# Minibinder design against a Gp49 family protein

The target was a Gp49 family protein from Pseudomonadota. Its binding site combined a largely nonpolar helical face, an adjoining strand and loop, and a proline on another helix.

Target sequence: MHNEPAMPAGPCKCKGANCGATDGRHSRECIAEAGAAQGWAPTSADYADCGPSRVTPDDIQREIVGEHYFTAEQGARHPDAQNPLDFGDIPGNLGLLTFCVLRLRNGFTVTGESACASPENFDAAIGRCIARANAVQKIWPLLGFRLRDKLAASA

Starting minibinder, 65 residues: SPTFDSNAELYEYLEEEGQKAKSEGPEAFKEFALENRDKILSLKKALKDHQGVESFFDSFMPYLN

Here is the predicted structure of the unmutated complex.
Amino acid sequence: MHNEPAMPAGPCKCKGANCGATDGRHSRECIAEAGAAQGWAPTSADYADCGPSRVTPDDIQREIVGEHYFTAEQGARHPDAQNPLDFGDIPGNLGLLTFCVLRLRNGFTVTGESACASPENFDAAIGRCIARANAVQKIWPLLGFRLRDKLAASA
Amino acid sequence: SPTFDSNAELYEYLEEEGQKAKSEGPEAFKEFALENRDKILSLKKALKDHQGVESFFDSFMPYLN
């Protein structure tokens, strides 16, 4: 289980309506969710002291300042790599494991990976896409935590 | 609906647009999943040997059954 989201039904944007953000606070687009979940869904009043109401996909993309891809075989073949159990042979199946490293604006890094069990079905482009998406999934809770700190500080 | 030249392009589309729909709420995500049902199921079959995609497809499956 990789970093499953802490928010499986995250706040939604107002459908067809402008968010009524107030000065220094952003209305969360949870009005539809608020109406649906009466017992807890946030309203503008519940978030009167909030900044941005939620992390968005655009927020994630703006955090990424570098992308790096390589296979486990490429890493294992580096002259300085340590391969204590292989005695000179690098298993070919390491080329089926793709890594993605994403660098964030503050210098933090996250990684994601993908593997294909079958050499016949391996596709480098798919491997990179899956690895990237898995790395991105790790960014969501980081930005969510940062947003919560920001909201708590402005209470 | 876009056409796709590869499974990588289809995966990127479903991942990116699915995440946008999810951020809009569960009804929007359900609509996205149903609109793309055949593409999702076809890609799941094509990627059956790939590890690390299970939660991606699992996120759609409640809405496709």

In the starting model, binder helix 1 lay along the target helix from Ala125 to Trp140 and reached target Pro57. The binder loop from Asp49 to Gly52 met the target's strand and loop around Ala115 to Asn121. All structures and binding effects described here were computed rather than measured. Each round modified the current lead, meaning the best design up to that point.

## The end of helix 1

Round 1 tried K20L, which the model suggested left affinity where it was. Lysine and leucine alike only grazed target Pro57. Binder Tyr11 lost contact with target Ala133, and binder Ser23 with Pro57, at no evident cost. The starting design remained the current lead.

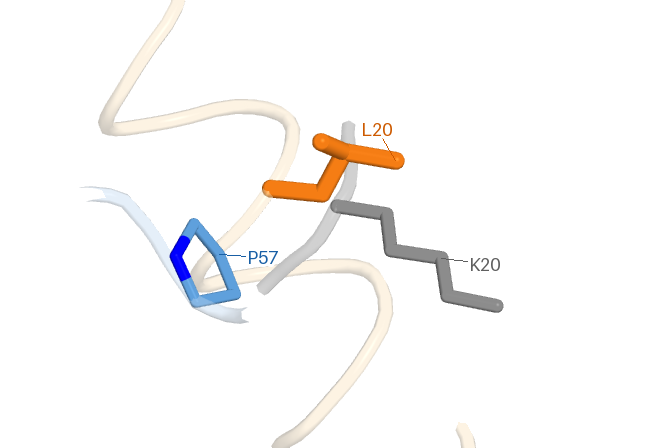
K20L beside target Pro57, with the old side chain in gray, the new one in orange and the target in blue. Dashes in these pictures mark polar contacts in a single prediction; the text goes by what most predictions agree on, which may be fewer bonds.

Round 2 checked S23A in silico, and it looked like a wash. Alanine still rested against target Pro57 and added a backbone hydrogen bond to target Arg54, but this brought no clear benefit, so Ser23 stayed.

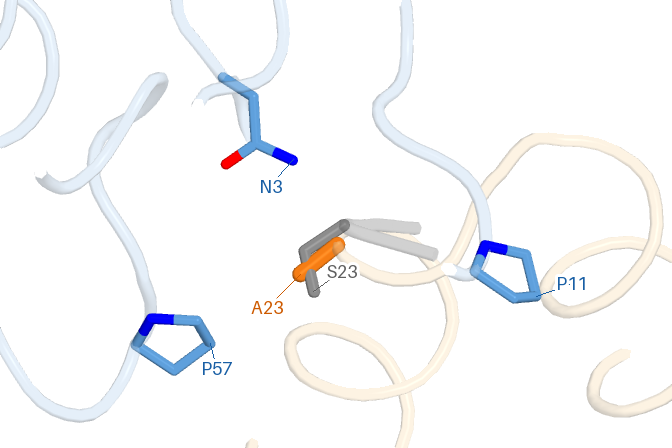
S23A with target Asn3, Pro11 and Pro57.

## The binder loop and the start of helix 1

Given D49N+Q51L in round 3, the binder was predicted to bind worse, and the pair was dropped. Both loop positions kept their backbone hydrogen bonds, to target Ala117 and Ala115 respectively, and leucine sat against Ala115 as glutamine had. Asn49, however, lost the aspartate's contact with target Ser118 and its hydrogen bond to target Asn121, making it the likelier cause.

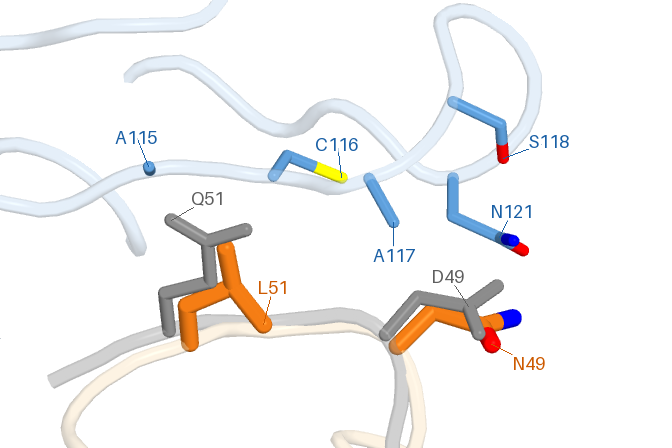
D49N+Q51L with target Ala115, Cys116, Ala117, Ser118 and Asn121.

For A8M+V53Y in round 4, the model suggested far lower affinity, and neither substitution was kept. Binder Ala8 in helix 1 had fitted against target Ala125 and Ile126, and binder Val53 in helix 3 against target Ile130. The variant could not be placed reliably on the target. Larger side chains may have crowded these close contacts, though either could have been responsible.

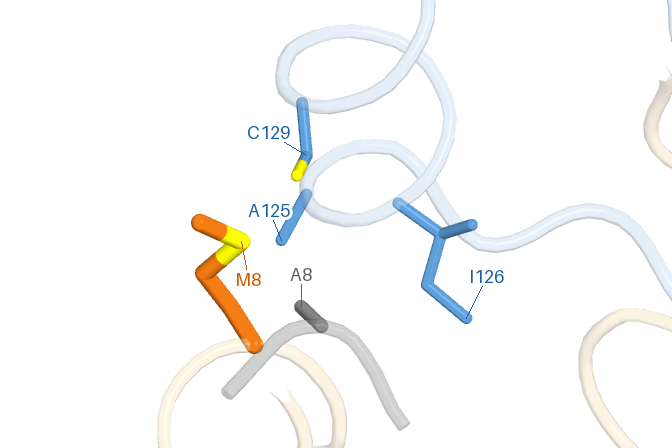
A8M with target Ala125, Ile126 and Cys129.

In round 5, N7D+D49S looked neutral in silico and was not adopted. Binder position 7 only brushed target Ile126 before and after, and binder Tyr11 lost touch with target Ala133. Ser49 gave up target Ser118 but kept the hydrogen bonds to target Ala117 and Asn121. Taken with round 3, this suggested that the bond to Asn121 mattered more than the Ser118 contact.

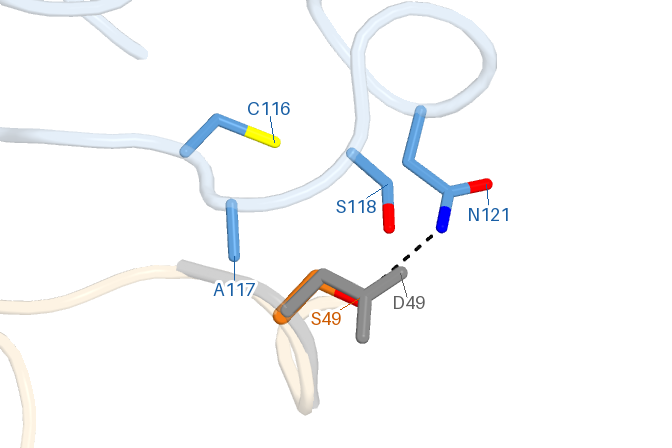
D49S with target Cys116, Ala117, Ser118 and Asn121.

## Along helix 1

With Y11F+Q19M in round 6, the binder was expected to bind better, and this became the current lead. Binder Phe11 kept the tyrosine's contacts with target Cys129, Ile130 and Ala133, though not Ile126. Binder Met19 lay against target Trp140, as glutamine had, and also reached target Pro57. Both substitutions removed polar groups facing nonpolar surface, which plausibly made burial easier, but their effects were not separated.

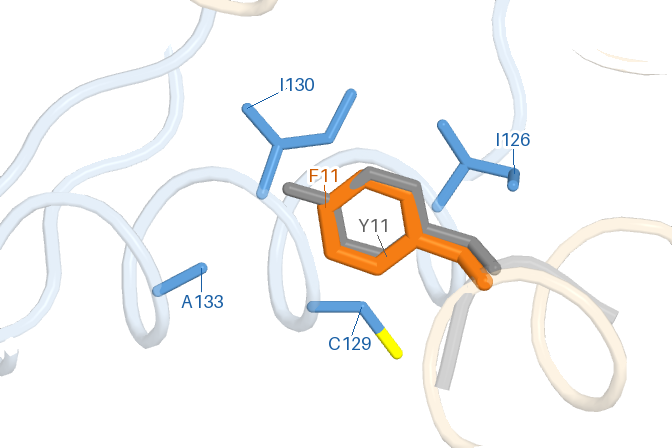
Y11F with target Ile126, Cys129, Ile130 and Ala133.

Round 7 tried E24L, and modelled affinity stayed about level. Neither glutamate nor leucine made a lasting contact with the target from this helix 1 position, so the added hydrophobic surface apparently had no partner. Glu24 was retained.

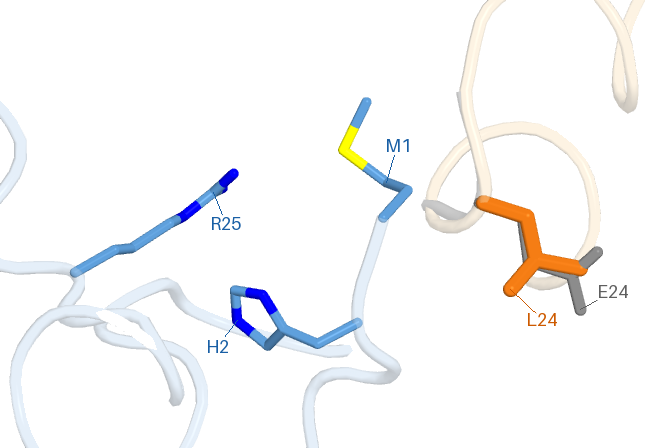
E24L with target Met1, His2 and Arg25.

## The target strand and Pro57

Checked in silico in round 8, D49I+Q51T looked like a downgrade and was set aside. Binder Ile49 held the backbone bond to target Ala117 and leaned on target Cys116 and Asn121, but it left Ser118 and could not hydrogen-bond to Asn121. Binder Thr51 kept its backbone pairing with target Ala115 while trading packing there for further hydrogen bonds to Ser114 and Ala115. The new contacts seemingly did not repay the losses.

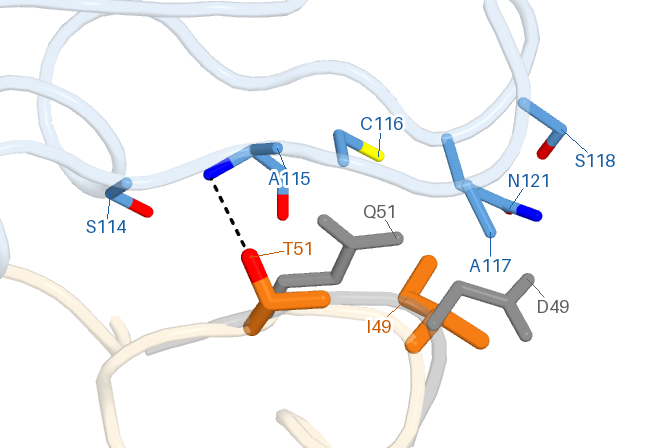
D49I+Q51T with target Ser114 through Ser118 and Asn121.

Given K20I+D49H in round 9, the binder was predicted to bind far worse, and the current lead stood. No dependable binding arrangement emerged. Binder Lys20 had only skimmed target Pro57, whereas Asp49 had bonded to target Ala117 and Asn121, so a poorly fitting histidine ring was a plausible but unproven cause.

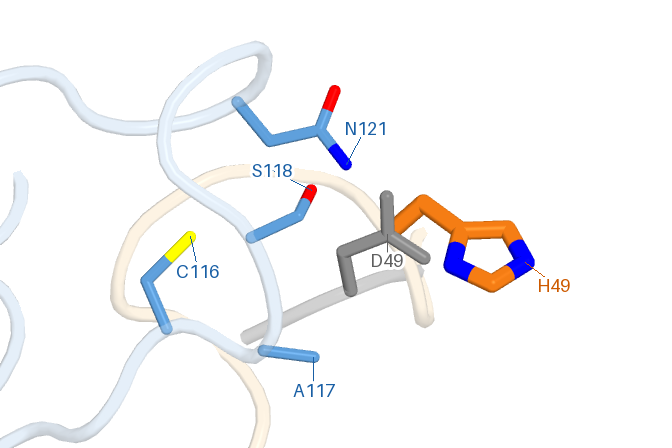
D49H with target Cys116, Ala117, Ser118 and Asn121.

## The target's helical face

The model suggested that N7A+E15L, in round 10, left affinity much lower, and the pair was discarded. Binder position 7 still touched target Ile126 and position 15 still touched target Ala133, but the binder as a whole shifted on the target. These unchanged contacts did not explain the drop.

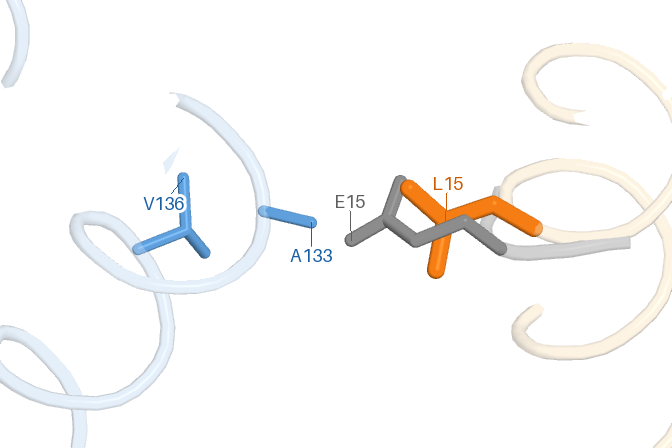
E15L with target Ala133 and Val136.

Round 11 checked N7R+F11D in silico; it looked like a severe downgrade and was not kept. Binder Asn7 had rested on target Ile126, and Phe11 on target Cys129, Ile130 and Ala133. The model found no convincing placement for the variant. Putting a carboxylate in place of a ring on that nonpolar patch was probably costly, although the arginine may also have contributed.

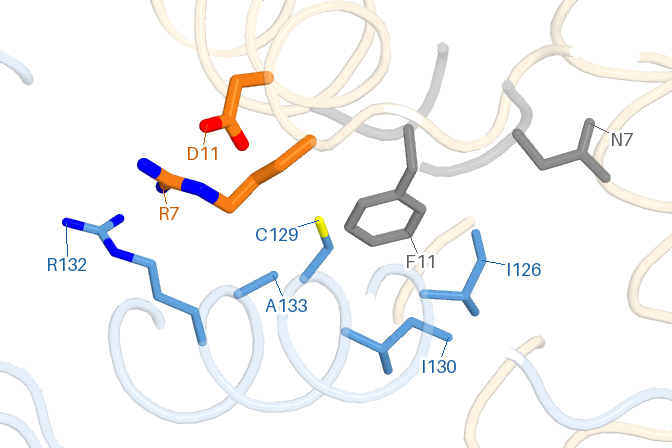
N7R+F11D laid onto the earlier design's pose, with target Ile126, Cys129, Ile130, Arg132 and Ala133.

With E15F alone in round 12, the binder was predicted to bind better, and this became the current lead. Glutamate had touched only target Ala133, while phenylalanine also covered Val136 and Gln137, a helical turn further on. Binder Glu16 gained a salt bridge to target Arg132 as well. The ring's reach probably mattered beyond its hydrophobicity, since leucine in round 10 had contacted only Ala133.

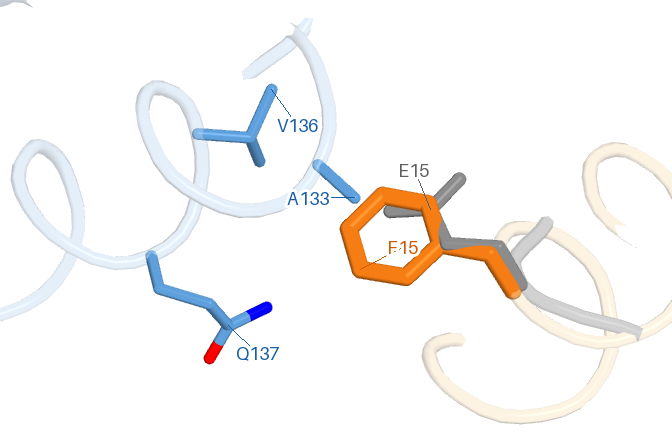
E15F with target Ala133, Val136 and Gln137.

## Helix 2 and the binder loop

For L47M+D49Q in round 13, the model suggested lower affinity, so the current lead was unchanged. In binder helix 2, methionine contacted target Ile130 where leucine had contacted Ile126. Binder Gln49 kept the backbone bond to target Ala117 and touched Asn121, but lost the hydrogen bond to it and the contact with Ser118. Glutamine may have been too long for that bond, though the altered packing at position 47 could also have counted.

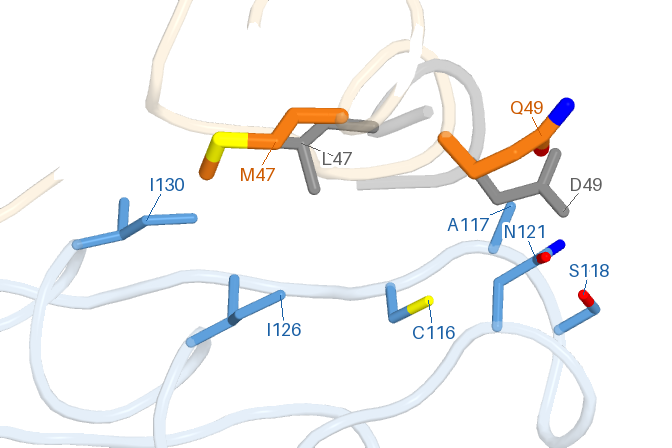
L47M+D49Q with target Cys116 through Ser118, Asn121, Ile126 and Ile130.

In round 14, H50Y+Q51G looked like an upgrade in silico and became the current lead. Binder Tyr50 kept the histidine's contacts with target Cys116, Ile126 and Ile130 and added hydrogen bonds to the backbone of target Asn121 and Asp123. Gly51 preserved the backbone pairing with target Ala115 without a side chain. Binder Asp49 gained packing against Asn121, while Gly52 lost its bond to target Asn134. Tyrosine's longer reach and hydroxyl offered a reasonable explanation, but glycine may have helped the loop adjust, and neither was tested alone.

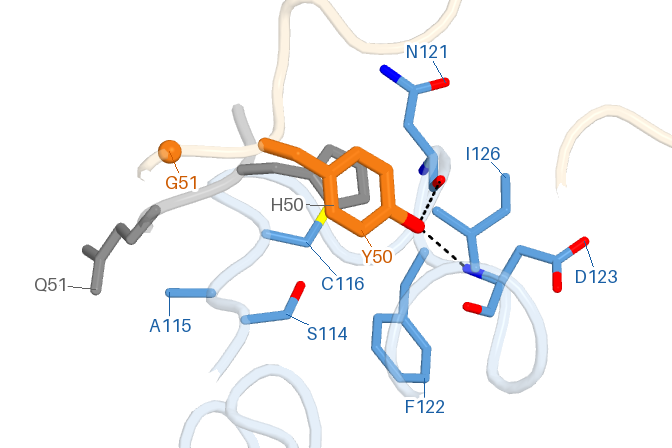
H50Y+Q51G with target Ser114 through Cys116, Asn121 through Asp123, and Ile126.

## Helix 1 and the loop together

Given F11S+F15S in round 15, the binder was expected to bind far worse, and both phenylalanines stayed. Their rings had covered the target helix from Cys129 to Gln137, and without them the model could not settle on a bound position. Small polar serines presumably could not replace that buried surface.

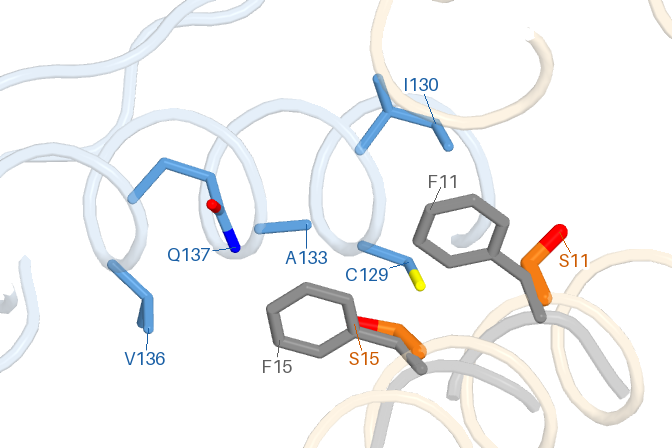
F11S+F15S with target Cys129, Ile130, Ala133, Val136 and Gln137.

Round 16 tried F15V+D49F, which lowered modelled affinity and was dropped. Binder Val15 touched target Ala133 but fell short of Val136 and Gln137. Binder Phe49 kept the backbone bond to target Ala117 and the packing against Ser118 and Asn121, but lost the hydrogen bond to Asn121. Either loss could have explained the decline.

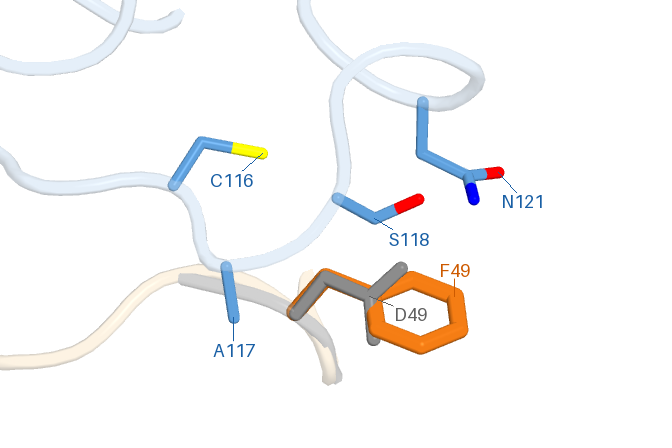
D49F with target Cys116, Ala117, Ser118 and Asn121.

Checked in silico in round 17, M19L+D49T looked like a large downgrade and was rejected. Binder Leu19 lost target Trp140 and only brushed Pro57 and Gln137, perhaps because a branched side chain lacked methionine's span. Binder Thr49 retained just the backbone bond to target Ala117. Weakening both ends of the interface at once may have accounted for the size of the effect.

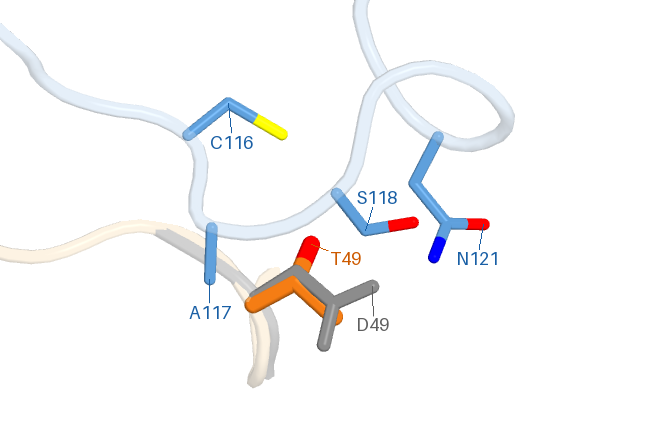
D49T with target Cys116, Ala117, Ser118 and Asn121.

## The whole interface

The best design came from round 14 and carried Y11F+E15F+Q19M+H50Y+Q51G. It was predicted to bind far better than the starting design, with a confidently modelled interface.

Final sequence: SPTFDSNAELFEYLFEEGMKAKSEGPEAFKEFALENRDKILSLKKALKDYGGVESFFDSFMPYLN

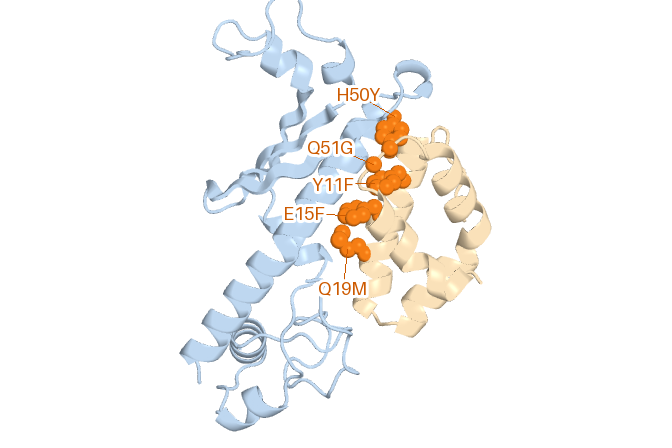
The final complex, with the target in pale blue, the binder in pale orange and side chains that differ from the start as orange spheres.

On binder helix 1, the predictions favored a nonpolar stripe: phenylalanines at 11 and 15 covering the target helix around Ala133, and methionine at 19 spanning target Pro57 and Trp140. Binder Ala8, Leu47 and Val53 completed the packing around target Ile126 and Ile130, and Glu16 paired with target Arg132.

In the binder loop, they favored backbone pairing with target Ala115 and Ala117, tyrosine at 50 together with glycine at 51, and a short polar side chain at 49 that hydrogen-bonds to target Asn121. Aspartate did this, and serine appeared tolerable. Every variant lacking that bond fared worse, though each carried a second substitution.

The predictions argued against small polar replacements for the two phenylalanines, shorter aliphatic residues at 15 or 19, and added bulk at 8 and 53, again on evidence from paired substitutions. Making binder positions 20, 23 or 24 more hydrophobic brought no predicted gain.